Researcher: A helix glutamate, gripped by an antibody lysine and aromatic rings, marks this site on Staphylococcaceae thiamine diphosphokinase.

The target is: MKINVLLRETNVSLLSLNGDWAGVDKGALILLKSGIIPKYAFGDFDSVTETEFKVLKEQIEVEVVQSEKDYTDTELCLLSLVEAGYTEIDVYGAFGGRIDHELINIQLLQNEALRDVNIHLKDKQNDLSLLKSGKHGIMNEGFTYVSFIPLHEDTFLSLEGFKYDLTNEVVSPGKSLTVSNELKKEICNVTNSKDVLLIHSKDVLLIHSKDER

The starting Fv is: VH: DVQLQESGPSLVKPSQTLSLTCSVTGDSITSGPWSWIRKFPGNRLEYMGYVRSDGKTYYNPSLKSRISITRDTSKNQYYLDLNSVTTEDTATYYCANTYRGYWGQGTLVTVSA VL: DIVLTQSPATLSVTPGNSVSLSCRASQSVSVFLHWYQQKSHESPRLLIKFATNLLSGIPSRFSGSGSGTDFTLSINSVETEDFGMYFCQQFSSTFKTFGGGTKLEIK

The two are predicted to dock like this:
């Protein structure tokens, strides 16, 4: 089962995405204001008006879970969705803003209860996920670059079909060897001895509308 | 509208395999997770294990060498196999989705010679 | 392995009085705890999700509180239909466990 999660503002058009939604705090409010009734809502909702919160609570299919001080609202959301039966989760609004929140969201992918779930942190430019130890086939789905970020010392990495192939190369955190690679085949192979982050990325072209003819 | 029903033998001899079936109606077993739970004499509940919507299984460590949970999505059924049973495995067995609160009626399985 | 300890094991109460049932976890389960009721010859009935969320159709005399390691199920003005077993169940990890149960019986 698959679900979309909104944490906060994102540069992706929400209405272009199909499927069920869960909202976290401000994300739940953004979904409501966009005309999307989330199936789940998590957090303390202190930024939501009493009227908006009442509308949310009156939807009988909306499950509202209030946050606890021992967990972040994102962690509460992801763990709860796994318990509800979701095994594929796309998370929007995970990037930008406070860097500490962004780093915590990325670290959550290593949580014992979450690492066996297909979770992707996404925006227009990025698709970030955990690649568990093992063998994997990777396809390009509209991104320019692919990066493999080691999470553990002495990670063995093999890349086949990439612009820069590797054969059983030892990589460790703090090195840049495995960033900004490119897929050169339809399906490329990865073997990693320990968990790594997989990041697909692309540049977004910004055009200033200033009077510069 | 979701209903779960256990089926299988009510009497099993020691050292044999206990095999149970859970039939699910009103929901797909691919919506997971789907669990097996047993209640011993004396009202103690034990969570035996579950199968996720993607088919991945998780088992109680105390049963890990003896338990198998499988499913048949075409029949909308999932199964419990418990190997090498003893009289201590006498219990009422439930299939369930504990997150949503869906439970079968339970089936008593007695292990005796 | 997360152990849930329920107390008391048996609680005798006169209908109309209020009771509290305790569930203590061996380590934090945050709010990932359910409360179940099981009457004789019936399947367990889910009362409360996430420690505090009362399910639709469950009488408002039931309430849940707590987080982390200490949880309480409260029943205000117990009715004769409330007698039976009560279980807590944690789901904070991939491996789920139940508490030992509290039997609520007529005094």

Modeller: That is Glu83. Numbering is sequential along each chain; antibody residues carry VH or VL, and the rest are the target's. All structures and binding outcomes here are predictions, unsupported by experiment.

Researcher: The first step is VH S31N with VL F32Y+F50K. What happens?

Modeller: VH Ser31 grazes Met1, VL Phe32 rests on Leu76 and Leu79, and VL Phe50 on Val65 and Ser80. The variant ranks far worse than the start, our template. No reliable pose emerges; added polarity beside hydrophobic residues may contribute.

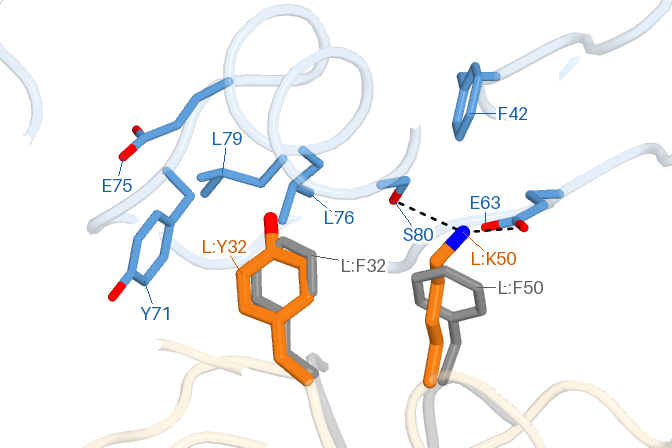
VL F32Y+F50K near Leu76, Leu79 and Ser80, with old side chains gray, new ones orange and target residues blue. The close-ups each come from a single predicted structure, whose polar contacts are dashed; the description keeps to bonds found in a majority of the models.

Researcher: And VH T30Y+P33S with VL F50Y?

Modeller: VH Thr30 brushes Met1, VH Pro33 skims Glu83 to Gly85, and VL Phe50 covers Val65 and Ser80. Predicted affinity falls sharply. Without a credible pose, the cause stays open.

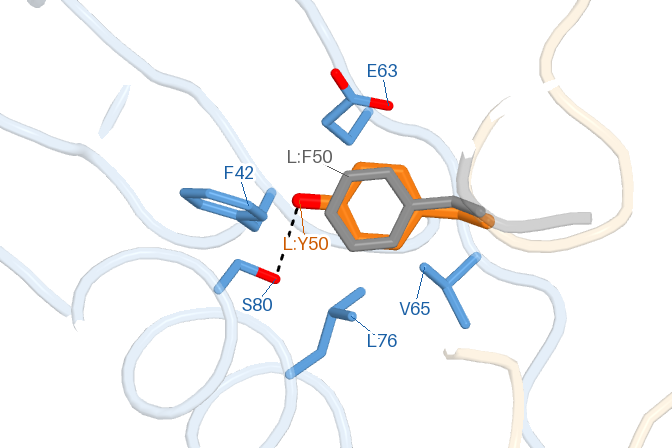
VL F50Y beside Val65, Leu76 and Ser80.

Researcher: What about VH P33V with VL F50Q?

Modeller: These replace the same proline near Glu83 and ring on Val65 and Ser80. Predicted affinity rises greatly, making this the template. VL Gln50 lies against Val65 and Leu76 and hydrogen-bonds to Ser80, while VH Val33 makes only glancing contact. Elsewhere, VH Tyr99 gains Ser80, VL Phe32 gains Glu75, and the VL Thr94 backbone bonds to Glu112. Glutamine plausibly suits this partly polar patch, though neither change is isolated.

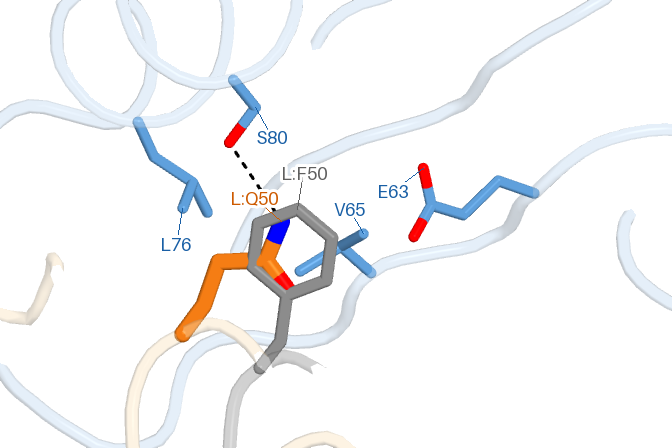
VL F50Q among Val65, Leu76 and Ser80.

Researcher: How does VH G32R+S53N with VL T94S fare?

Modeller: VH Gly32 sits near Ala84, VH Ser53 touches Met1 and bonds to the Gly85 backbone, and VL Thr94 bonds to Glu112. The step ranks far worse. Its placement is uncertain; arginine may not fit where glycine sits.

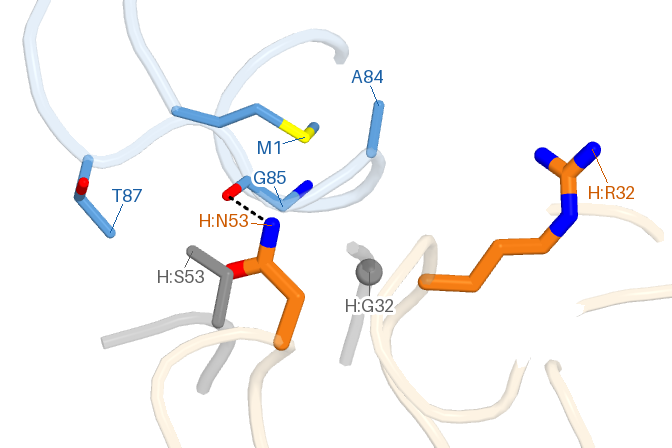
VH G32R+S53N near Met1, Ala84 and Gly85.

Researcher: And VL K49H+N53W+S93V?

Modeller: VL Lys49 forms a salt bridge with Glu63, while VL Asn53 and VL Ser93 graze Val65 and Glu112 respectively. The set is predicted to be very harmful. No dependable complex results, perhaps partly because mostly neutral histidine replaces lysine's charge.

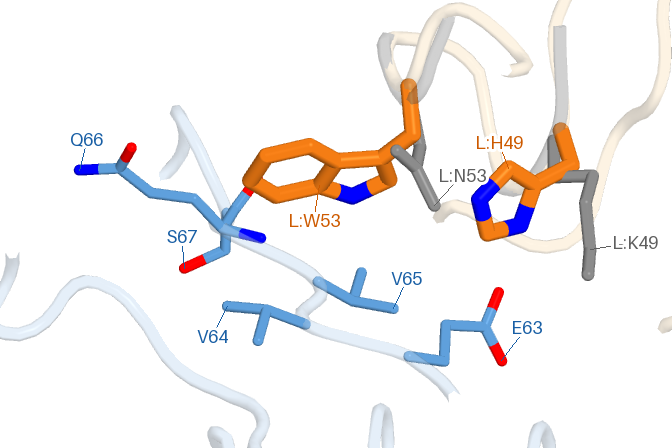
VL K49H+N53W laid onto the template's pose, near Glu63, Val65 and Gln66.

Researcher: What does VL T94N do alone?

Modeller: The threonine hydrogen-bonds to Glu112. Replacing it is predicted to be harmless, ranking about level, and the template stays. VL Asn94 bonds to Asp116 instead, so one acidic partner apparently substitutes for another.

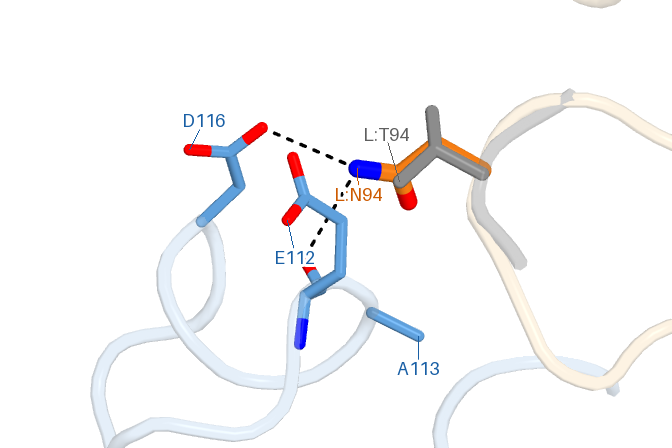
VL T94N with Glu112, Ala113 and Asp116.

Researcher: And VH S53L with VL V31W?

Modeller: VH Ser53 bonds to the Gly85 backbone, and VL Val31 leans on Tyr71. Predicted affinity falls steeply. The pose is unresolved; both changes add bulk, and leucine lacks a hydroxyl, so crowding or a lost bond could be responsible.

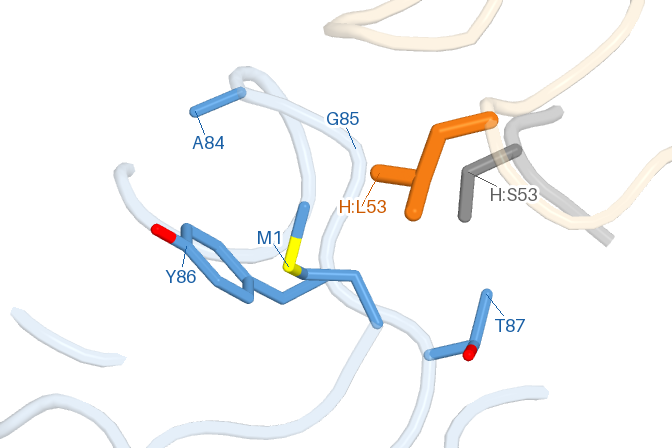
VH S53L beside Met1, Gly85 and Thr87.

Researcher: What of VH T30W+S53H with VL F32Y?

Modeller: VH Thr30 and VH Ser53 adjoin Met1, the serine also holding Gly85, and VL Phe32 covers Glu75, Leu76 and Leu79. This ranks far worse. No convincing pose appears, possibly because the larger side chains lack room.

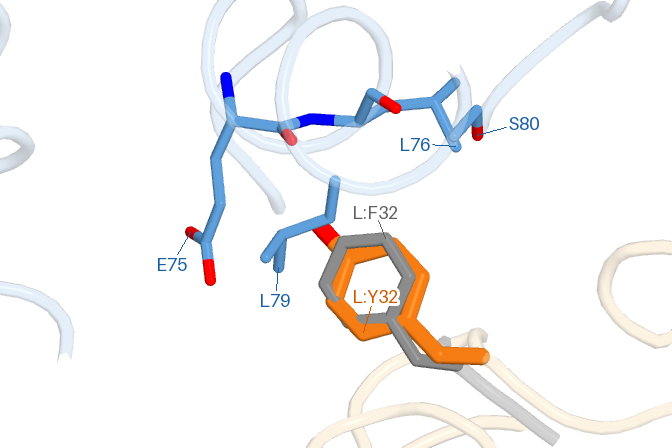
VL F32Y with Glu75, Leu76 and Leu79.

Researcher: How about VH R52Y+S53D with VL K49R?

Modeller: VH Arg52 touches Thr87 and bonds to the Asp116 backbone, VH Ser53 bonds to Gly85, and VL Lys49 pairs with Glu63. The combination is predicted to be strongly harmful. It has no trustworthy pose. Removing a positive charge and adding a negative one probably suits this acidic surface poorly.

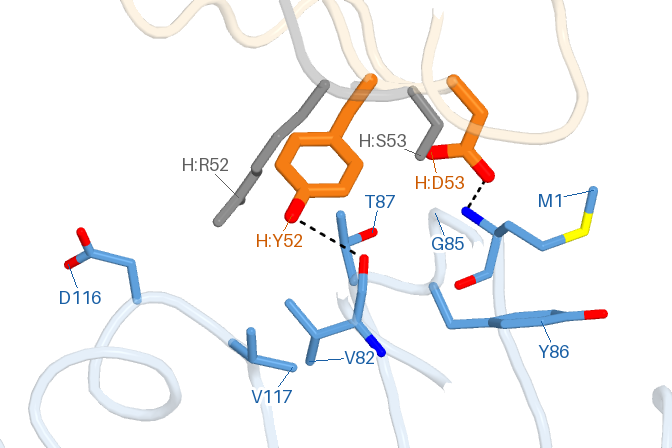
VH R52Y+S53D near Gly85, Thr87 and Asp116.

Researcher: And VH Y99R with VL S30V+T94S?

Modeller: VH Tyr99 bonds to Glu63 and lies across Ser80, Glu83 and Ala84. VL Ser30 skims Tyr71, and VL Thr94 holds Glu112. Predicted affinity falls a long way. VH Arg99 forms salt bridges with Glu63 and Glu83, and VL Val30 meets Tyr71, but VL Ser94 disengages, VL Gln50 loses Val65 and Leu76, and VL Phe32 loses Glu75. The new charge pairs seemingly cannot repay those losses.

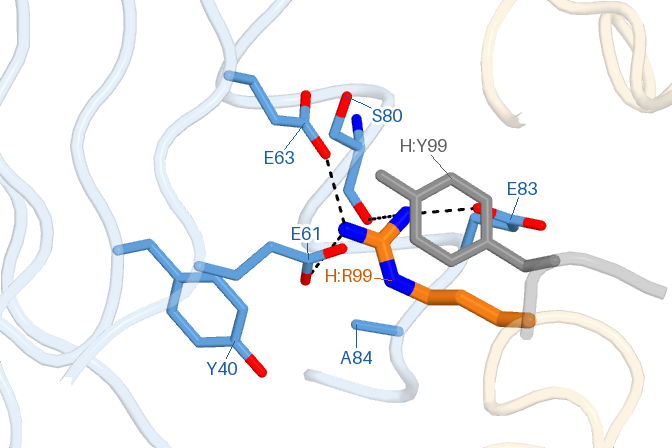
VH Y99R among Glu63, Ser80, Glu83 and Ala84.

Researcher: What does VH V33N do?

Modeller: The valine only brushes Val82, Glu83 and Gly85. The change is predicted to be helpful and enters the template. VH Asn33 hydrogen-bonds to the backbone of Val82 and Glu83. Its amide likely satisfies polar main-chain atoms that valine cannot.

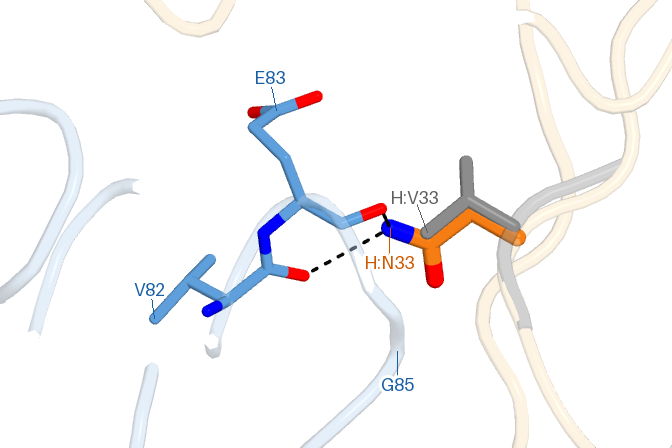
VH V33N beside Val82, Glu83 and Gly85.

Researcher: And VH Y99F?

Modeller: The tyrosine bonds to Glu63 while covering Ser80, Glu83 and Ala84. The variant ranks worse. VH Phe99 keeps only Glu83 and Ala84, and VL Gln50 slips off Leu76. Since only a hydroxyl is removed, its bond probably steadies both the ring and neighbouring packing.

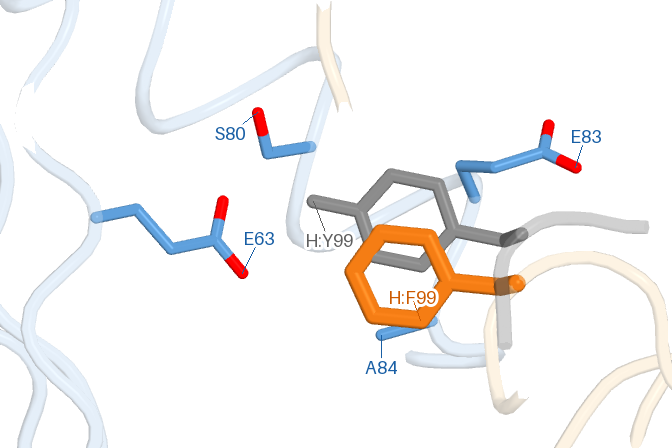
VH Y99F with Glu63, Ser80, Glu83 and Ala84.

Researcher: What follows from VH R52K+K56T with VL F91I?

Modeller: VH Arg52 and VH Lys56 engage Asp116, the latter close to like-charged Lys132, and VL Phe91 rests on Glu83. Predicted affinity falls heavily. No clear pose remains to show which replacement matters.

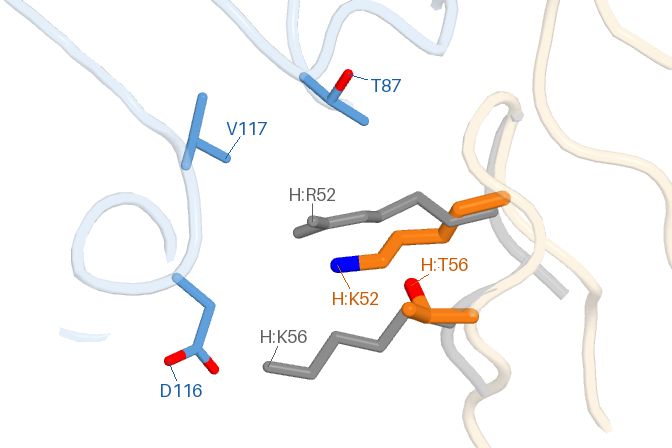
VH R52K+K56T near Thr87, Asp116 and Val117.

Researcher: And VH S53T+K56G?

Modeller: VH Ser53 meets Met1 and Gly85, and VH Lys56 has a salt bridge to Asp116. The pair is predicted to be harmful. VH Thr53 keeps the Gly85 bond but loses Met1, and VH Gly56 makes no lasting contact. Those losses may outweigh any relief of repulsion from Lys132.

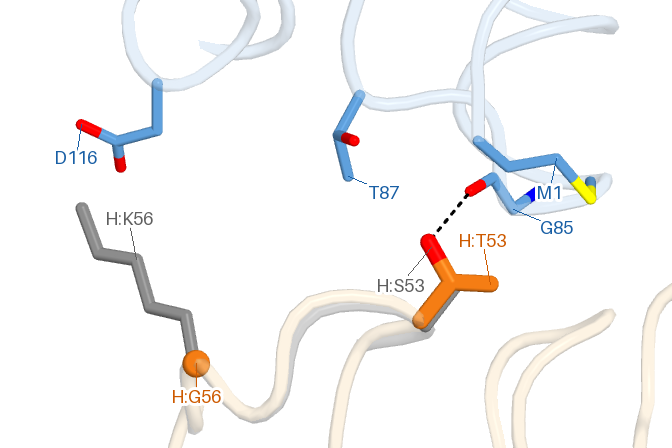
VH S53T+K56G with Met1, Gly85 and Asp116.

Researcher: How does VL T52I+S93H+F95L fare?

Modeller: VL Thr52 grazes Gln66 and Glu68, VL Ser93 now bonds to Glu112, and VL Phe95 has no stable target partner. This ranks better and becomes the template. VL Ile52 settles against Gln66 and Ser67, and VL Asn53 gains a bond to the Gln66 backbone. VL His93 merely skims Glu112 and VL Leu95 stays unengaged, so added packing around Gln66 is a plausible, unisolated explanation.

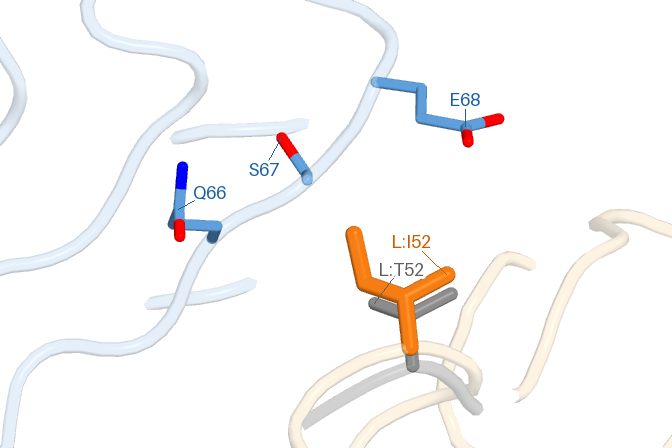
VL T52I beside Gln66, Ser67 and Glu68.

Researcher: What about VH S53A with VL H93D?

Modeller: VH Ser53 contacts Met1 and Gly85, and VL His93 brushes Glu112. Predicted affinity falls. VH Ala53 keeps Met1 without the Gly85 bond, VL Asp93 finds no steady partner, and VL Thr94 releases Glu112. The missing hydroxyl or repulsion between acids could explain it.

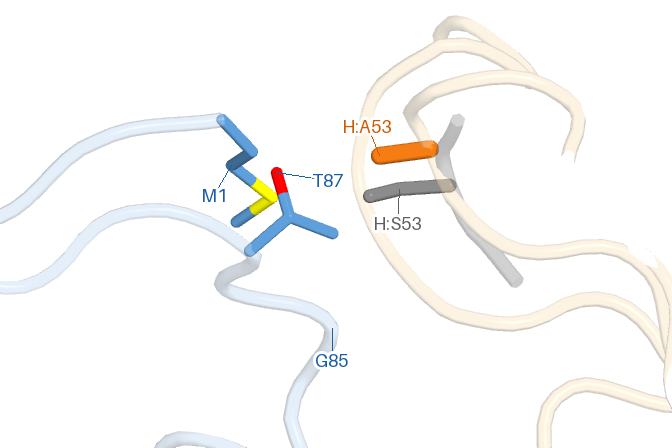
VH S53A near Met1, Gly85 and Thr87.

Researcher: And VH G32P+Y58S with VL I52L?

Modeller: VH Gly32 skims Met1, Ala84 and Gly85, VH Tyr58 bonds to Asp116, and VL Ile52 lies on Gln66 and Ser67. The step ranks worse. VH Pro32 remains peripheral, VL Leu52 trades Ser67 for Glu68, and VH Ser58 loses Asp116. Serine's short reach may contribute.

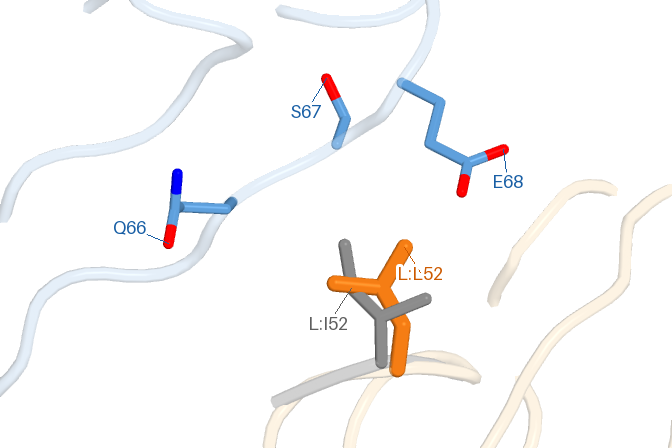
VL I52L with Gln66, Ser67 and Glu68.

Researcher: Which design is best overall?

Modeller: The one carrying VH P33N and VL F50Q+T52I+S93H+F95L, which ranks far better than the start and has a confidently predicted interface.

Its sequence is: VH: DVQLQESGPSLVKPSQTLSLTCSVTGDSITSGNWSWIRKFPGNRLEYMGYVRSDGKTYYNPSLKSRISITRDTSKNQYYLDLNSVTTEDTATYYCANTYRGYWGQGTLVTVSA VL: DIVLTQSPATLSVTPGNSVSLSCRASQSVSVFLHWYQQKSHESPRLLIKQAINLLSGIPSRFSGSGSGTDFTLSINSVETEDFGMYFCQQFSHTLKTFGGGTKLEIK

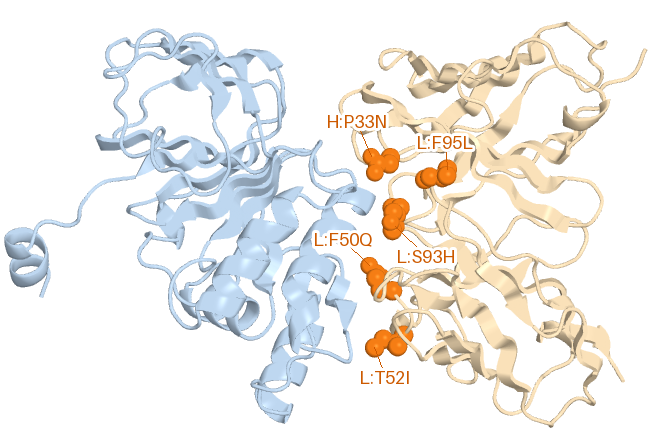
The whole final complex, target pale blue and binder pale orange, with side chains that differ from the start as orange spheres.

Researcher: What does this target want from a binder?

Modeller: The predictions favor hydrogen bonds set within close packing around the Glu83 helix. Single changes support asparagine at VH 33 for the helix backbone and tyrosine at VH 99 for Glu63. Combined changes suggest glutamine at VL 50 for Ser80, isoleucine at VL 52 for Gln66, and a small hydroxyl at VH 53 for Gly85.

The best design also keeps VL Lys49 and VL Lys96 paired with Glu63 and Glu83, VL Phe32 and VL Phe91 against the helix, and VH Arg52 and VH Tyr58 bonded to Asp116. VL 94 accepts threonine or asparagine. The predictions discourage removing the VH Tyr99 hydroxyl and, less certainly, adding bulk at VH 53, stripping away Asp116's partners, or gaining salt bridges at the expense of packing.